# Reshaping a minibinder against a phage integrase SAM-like domain

An aspartate, carrying its negative charge on a surface loop, marks one end of the binding site considered here. It belongs to the target, a phage integrase SAM-like domain-containing protein from Myroides. The binder is an 89-residue minibinder. All structures and binding outcomes below are computed predictions, not measurements.

Target sequence: MQITIPVPTYLKKYLCVKYGNIKHVSKRTSLGIYLLDLLETDFNPKEILPTTGDDAYILDLSEFYANTLGVSLNVAKINNISNYLDKIFREHLFEFILIHKERTGRELPAIREFLEYYSITENDFKYETLYRDYKRFKERNPIKKGTRKIKRP

Starting binder sequence: GSKLTTMPTPEKIAEKQARLAEVQAKFAVDDARMKALKAEVEGSGEEPSPEQQKELRRLQIALMNHLIEIEWLKQLIPAMEEELAEMQQ

A model of the two together, with the target as the first chain:
Amino acid sequence: MQITIPVPTYLKKYLCVKYGNIKHVSKRTSLGIYLLDLLETDFNPKEILPTTGDDAYILDLSEFYANTLGVSLNVAKINNISNYLDKIFREHLFEFILIHKERTGRELPAIREFLEYYSITENDFKYETLYRDYKRFKERNPIKKGTRKIKRP
Amino acid sequence: GSKLTTMPTPEKIAEKQARLAEVQAKFAVDDARMKALKAEVEGSGEEPSPEQQKELRRLQIALMNHLIEIEWLKQLIPAMEEELAEMQQ
Repeated sequence: MQITIPVPTYLKKYLCVKYGNIKHVSKRTSLGIYLLDLLETDFNPKEILPTTGDDAYILDLSEFYANTLGVSLNVAKINNISNYLDKIFREHLFEFILIHKERTGRELPAIREFLEYYSITENDFKYETLYRDYKRFKERNPIKKGTRKIKRP
Repeated sequence: GSKLTTMPTPEKIAEKQARLAEVQAKFAVDDARMKALKAEVEGSGEEPSPEQQKELRRLQIALMNHLIEIEWLKQLIPAMEEELAEMQQ
């Protein structure tokens, strides 16, 4: 059974490169385990973040999971899956930028390299939004300088 | 303002309108099948067979999935049209 997940276009581009045009959900991957857990979990409406989606990504459930989890499918679960997938993208992007800044001293080339790899344009993901969210990520995930460089060899 | 992450175009709006019509047609087919199967079960006066129970469950899931996508597209399309109109003044 195929489930339509509303996602922003930048997230669709990322997911299609990373997982293919349709993602088969199974317990054989960490992603699959977490997605199945989200489908099983009842959510408090106050804890569900709004989804911004002008595009769609397709998840494929086996007949077994469609029959056990598909009967309880609702908008809240779809939105929570969309938000989780966006979190995966953002964590990957921001960690990539942070690591490359630590090595080169420059953020902008890392941003361009990552977005070009996934074919994400300025029209898909505005730089001002990206940089604001990246600064918040850095504040929550500080990296101590010097300690790791001492142990490189 | 806008909840859209990309700038809408007439072509993208037409794609979403075509998808909405497609999902509405799938809903209509599955809804008719569900009603026909329920009438068959009720007309027999017996409990649904294992095969009938499986098909009823499959149709219920399919109809819910269609409704979620239909409601999403019904909200998305007017938002895209409004954004496009604002871009054109």

That aspartate is the target's D54, which accepts hydrogen bonds from T5 and T6 in the binder's N-terminal loop. Most other contacts come from the binder's second helix, which runs past the target's first strand and its segment from G70 to I78. Each mutant is compared with the baseline, the best design up to that point.

## I68V

The I68V variant is predicted to bind the target worse, and the baseline stands. In the binder's second helix, I68 packs against target L73, N74, V75 and I78, a largely hydrophobic patch. With valine, no reliable pose emerges. Valine keeps isoleucine's branched, nonpolar character but is one carbon shorter, so the result suggests that the patch needs the longer reach.

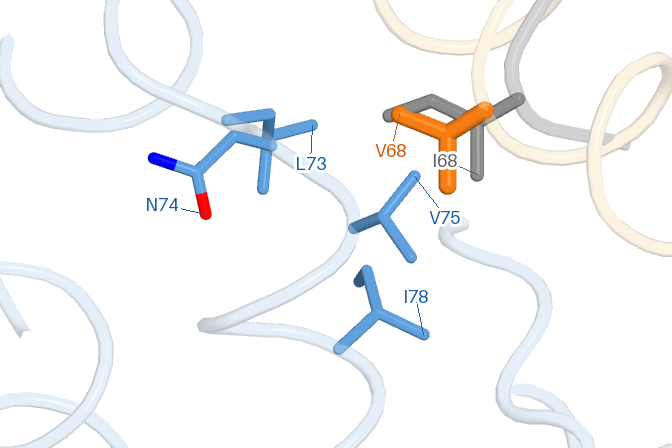
The I68V swap beside target L73, N74, V75 and I78, with the old side chain in gray, the new one in orange and target residues in blue. Here and below, any dashes link polar atoms that lie close in one sampled model; some don't hold up in repeat predictions, and the text doesn't count them.

## I61F

For I61F, the computed verdict is a gain. Binder I61, in the same helix, touches target M1, G70 and V71. Phenylalanine keeps M1 and exchanges the others for target I3, L61, A66 and L73. Its broad ring plausibly fills this hydrophobic hollow more completely.

Nearby, binder R58 now meets target M1, and binder N65 hydrogen-bonds to the backbone of target T4. Binder K54 loses its salt bridge to target E63, and binder R57 leaves target V71. I61F enters the baseline.

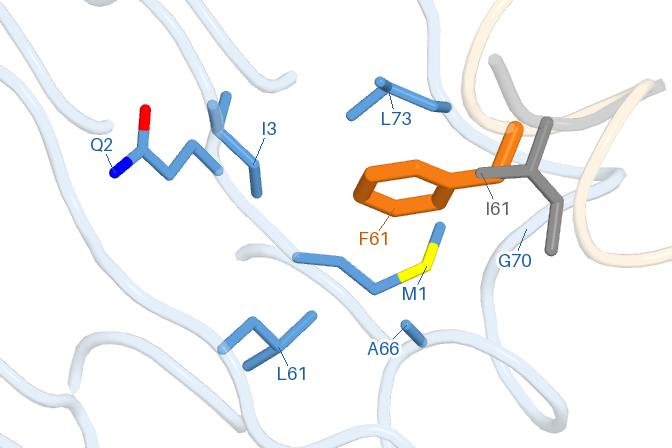
The I61F swap with target M1, I3, L61, A66, G70 and L73.

## M64Y

M64Y probably impairs binding, according to the prediction, and is set aside. Binder M64 lies one helical turn beyond F61 and rests on target L73, whereas tyrosine contacts target V71 instead. A flexible methionine may mold itself to the leucine in a way that a rigid ring cannot.

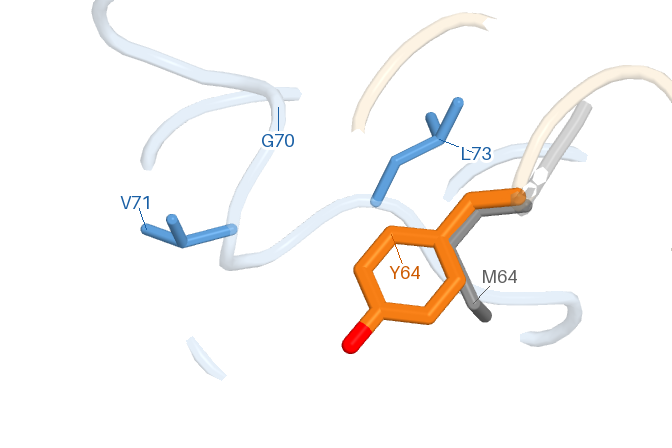
The M64Y swap near target G70, V71 and L73.

## I68D

So, I68D versus the baseline: the mutant is predicted to bind far more weakly, and isoleucine stays. Its packing against target L73, N74, V75 and I78 gives way to a complex that cannot be modelled with confidence. Aspartate is short, and burying its charge against nonpolar side chains would mean shedding water with little compensation. Both swaps at position 68 fit a need for sufficient hydrophobic bulk.

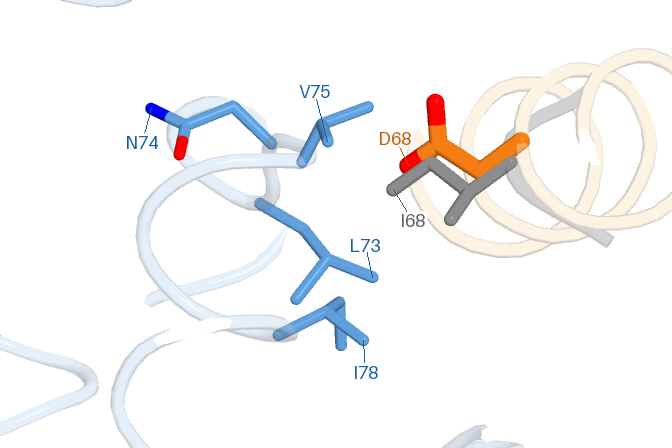
The I68D mutant laid onto the earlier design's pose, beside target L73, N74, V75 and I78.

## S2M+L76M

Predicted binding after S2M+L76M is better than that of the baseline, and both swaps are carried forward. Binder position 2, in the N-terminal loop, has no lasting target contact as either serine or methionine. Position 76, in the second helix, packs against target D54 before and after.

The differences appear elsewhere. Binder K54 meets target N67, binder R57 hydrogen-bonds to the N67 backbone, and binder R58 moves from target M1 to E63. Binder N65 gives up its bond to the backbone of target T4. The helix may sit a little differently, but neither swap's own contacts explain the gain.

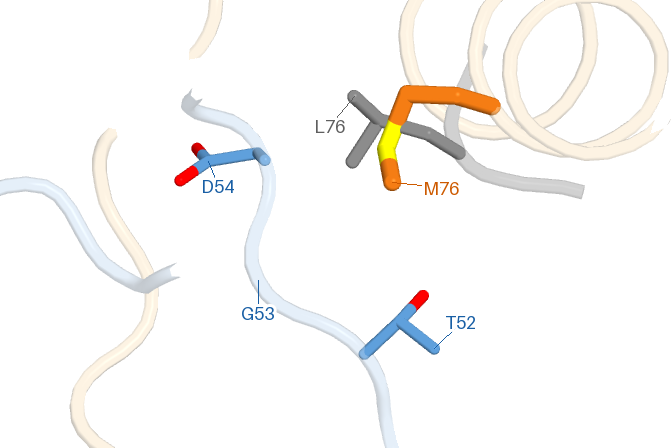
The L76M swap near target T52, G53 and D54.

## L4H+K54L

The L4H+K54L variant is modelled to bind much worse and is dropped. Binder L4, in the loop, has no consistent partner, while histidine reaches target Y10, F125 and T129. At binder position 54, in the second helix, leucine keeps the contact with target N67 but removes a positive charge.

Binder T5 gains packing on target D54, and binder T6 trades a hydrogen bond to D54 for one to target T9. Binder R57 and R58 lose their packing on target N67 and E63, respectively. Histidine may draw the loop out of position, although either swap could be responsible.

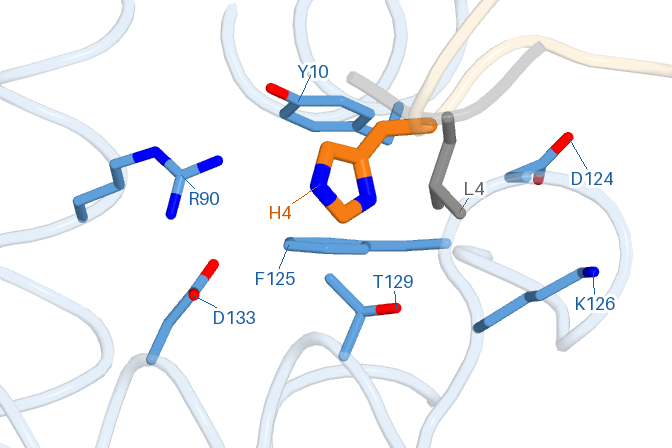
The L4H swap with nearby target residues, including Y10, F125 and T129.

## T6S+R57Q

For T6S+R57Q, the predicted verdict is a large loss, so the baseline is unchanged. In the binder's loop, serine preserves the hydrogen bond from position 6 to target D54, but it lacks threonine's methyl group and no longer packs on target T9. In the helix, binder R57 lies against target N67 and bonds to its backbone, whereas the shorter glutamine only grazes it. Binder R58 also loses a salt bridge to target E63. Both regions are affected, so the cost cannot be assigned to one swap.

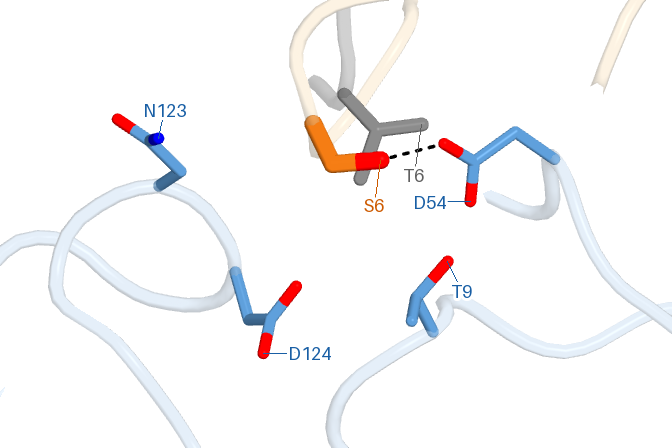
The T6S swap with target T9, D54, N123 and D124.

## T6V+N65I

T6V+N65I probably impairs binding severely, and this mutant, which has no dependable pose, is discarded. Binder T6 packs on target T9 and hydrogen-bonds to D54. Binder N65, in the second helix, bonds to the backbone of target Q2 and touches L73. Valine resembles threonine in shape but has no hydroxyl, and isoleucine has no amide. A likely explanation is that polar groups on the target are left without partners, at one site or both.

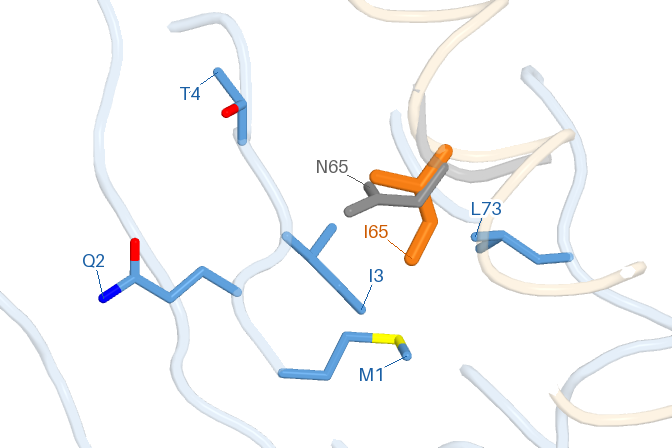
The N65I swap beside target M1, Q2, I3, T4 and L73.

## T5H+W72M+M76A

Set against the baseline, T5H+W72M+M76A is expected to bind far more weakly, and it is not kept. No trustworthy pose is found. Binder W72, in the second helix, spreads over target P6, D54, D55 and A56 and hydrogen-bonds to the backbone of G53. Methionine offers neither the flat indole surface nor its NH donor. Alanine at binder position 76 also removes most of a side chain that touches target D54, while histidine replaces a loop threonine that only brushes target N123. Losing tryptophan is a plausible cause, though it is not tested alone.

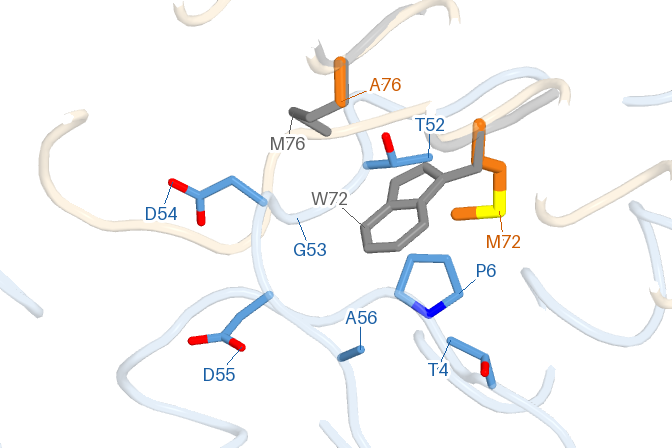
W72M and M76A laid onto the earlier design's pose, near target P6, G53, D54, D55 and A56.

## L4Q

Computed binding after L4Q is far worse than that of the baseline, which retains leucine. Glutamine gives this otherwise unengaged loop position a contact with target F125. Meanwhile, binder R58 loses its packing and salt bridge with target E63 and turns to M1. These contacts do not readily explain so large a drop. Both glutamine and the earlier histidine reach F125, however, which hints that a polar residue here encourages a less favorable loop placement.

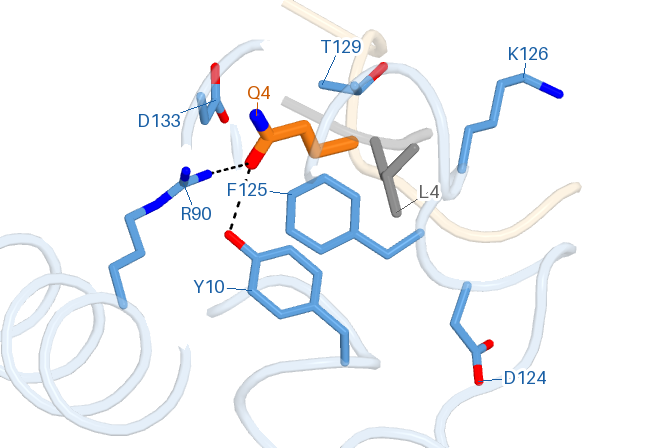
The L4Q swap with nearby target residues, including Y10, D124 and F125.

## T5S+M7P+M76L

The T5S+M7P+M76L variant is predicted to bind the target better and becomes the baseline. Binder T5 only skims target N123, but S5 packs against target P8, hydrogen-bonds to the backbone of target T9, and bonds to D54 through both its side chain and its backbone. Binder position 7 has no steady contact before or after, and the restored L76 still rests on target D54. Binder W72 adds a contact with target T4, while binder T6 loses its side-chain bond to D54.

The small serine may let the loop settle closer, and proline may restrict the loop's flexibility. Because the swaps arrive together, their contributions remain unresolved.

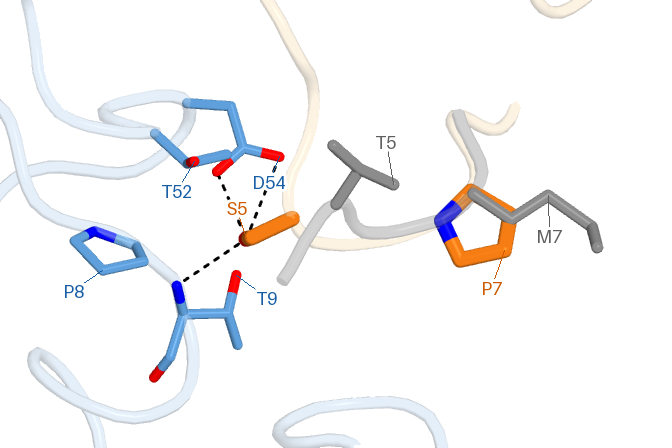
The T5S and M7P swaps near target P8, T9, T52 and D54.

## L4I+R19I+E69R

For L4I+R19I+E69R, the modelled verdict is a heavy loss, and the baseline stays. Binder L4 now packs on target D54, which isoleucine hardly reaches. In the binder's first helix, R19I removes a marginal contact with target T4. In the second, E69R reverses a charge, yet arginine still packs on that threonine and hydrogen-bonds to it.

Packing also disappears between binder T6 and target T9, binder K54 and target N67, and binder R58 and target E63. The pattern suggests a general loosening without singling out its source.

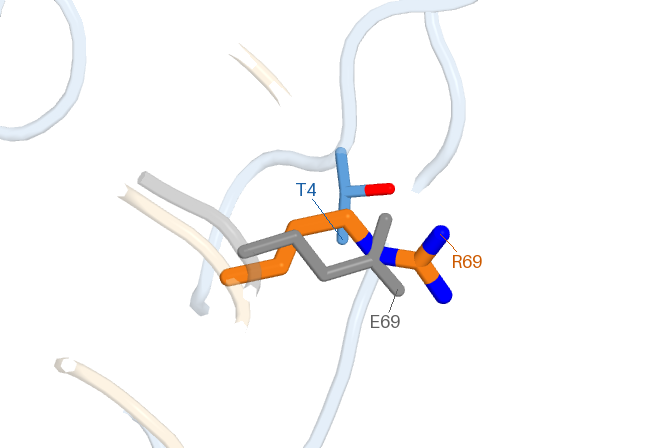
The E69R swap beside target T4.

## K3T+T6Y+W72R

K3T+T6Y+W72R probably weakens binding greatly, yields no credible pose and is rejected. In the loop, binder K3 has only a faint contact with target T52, but binder T6 packs on target T9 and bonds to D54 through its backbone. A bulky tyrosine could crowd that arrangement. Arginine at position 72 might seem suited to target D54 and D55, but it cannot reproduce tryptophan's broad ring surface, which also covers target T4, P6 and A56. Either disruption could account for the result.

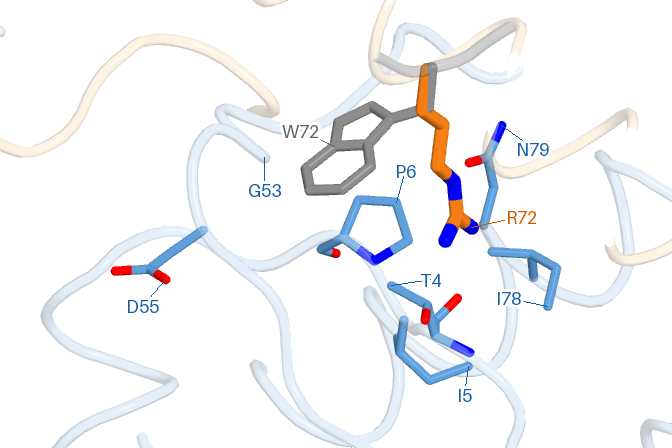
W72R laid onto the earlier design's pose, near target T4, P6, G53 and D55.

## N65K

So, N65K versus the baseline: the mutant is predicted to bind far more weakly, and asparagine remains. Binder N65 hydrogen-bonds to the backbone of target Q2 while fitting against I3 and L73. With lysine, the placement of the binder becomes uncertain. A long, charged side chain probably suits this partly hydrophobic spot poorly. Together with the earlier mutant containing N65I, this points to a preference for a compact, neutral hydrogen-bonding group.

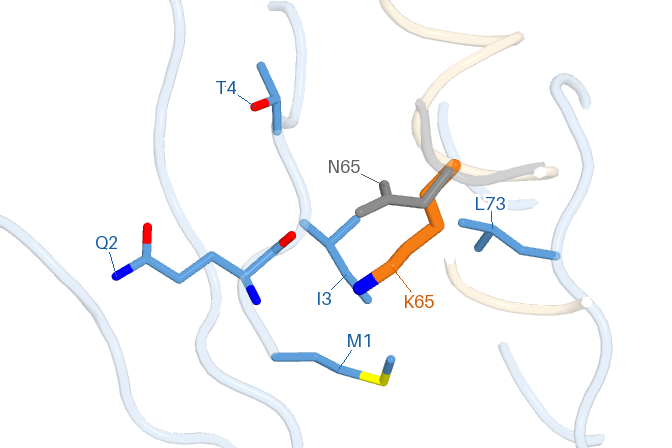
N65K laid onto the earlier design's pose, beside target M1, Q2, I3, T4 and L73.

## L4N+S5N+W72K

Expected binding after L4N+S5N+W72K is much worse than that of the baseline, and the swaps are not retained. Neither loop asparagine holds a steady contact, so the interactions of binder L4 and S5 around target D54 are gone. Binder K72 abandons the tryptophan's site and forms a salt bridge with target E95 in a different pose. That ion pair appears to be poor compensation for the original interface.

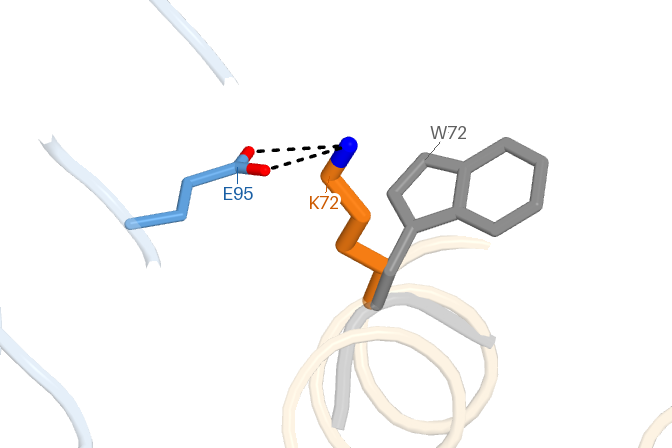
The W72K swap beside target E95, with the old binder laid onto the new pose.

## The resulting design

The best design is the baseline established by T5S+M7P+M76L. It differs from the start by S2M+T5S+M7P+I61F, has a confidently modelled interface, and is predicted to bind far better than the starting binder.

Final binder sequence: GMKLSTPPTPEKIAEKQARLAEVQAKFAVDDARMKALKAEVEGSGEEPSPEQQKELRRLQFALMNHLIEIEWLKQLIPAMEEELAEMQQ

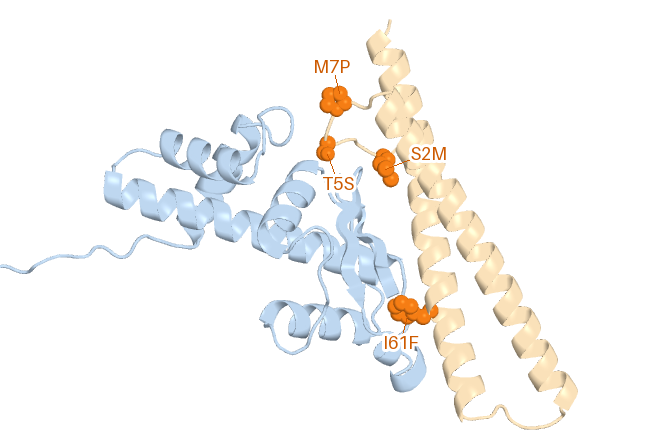
The whole final complex, with the target in pale blue, the binder in pale orange and side chains that differ from the start as orange spheres.

## What this target wants from a binder

The predictions favor a helix with closely fitted nonpolar side chains: phenylalanine at binder position 61 against target M1, I3 and L73, methionine at 64 on L73, and isoleucine at 68 against L73 through V75 and I78. Between them, they favor asparagine at 65, bonded to the backbone of target Q2. Tryptophan at 72 covers the surface around target P6 and D54, although every replacement for it comes with other swaps. Binder R57 and E69 add hydrogen bonds to target N67 and T4, but their individual importance is untested.

In the binder's loop, the predictions favor leucine at 4 and small hydroxyl-bearing residues at 5 and 6, next to target P8, T9 and D54. They argue against shortening or charging position 68, tyrosine at 64, lysine at 65, a polar residue at 4, and combinations that remove W72.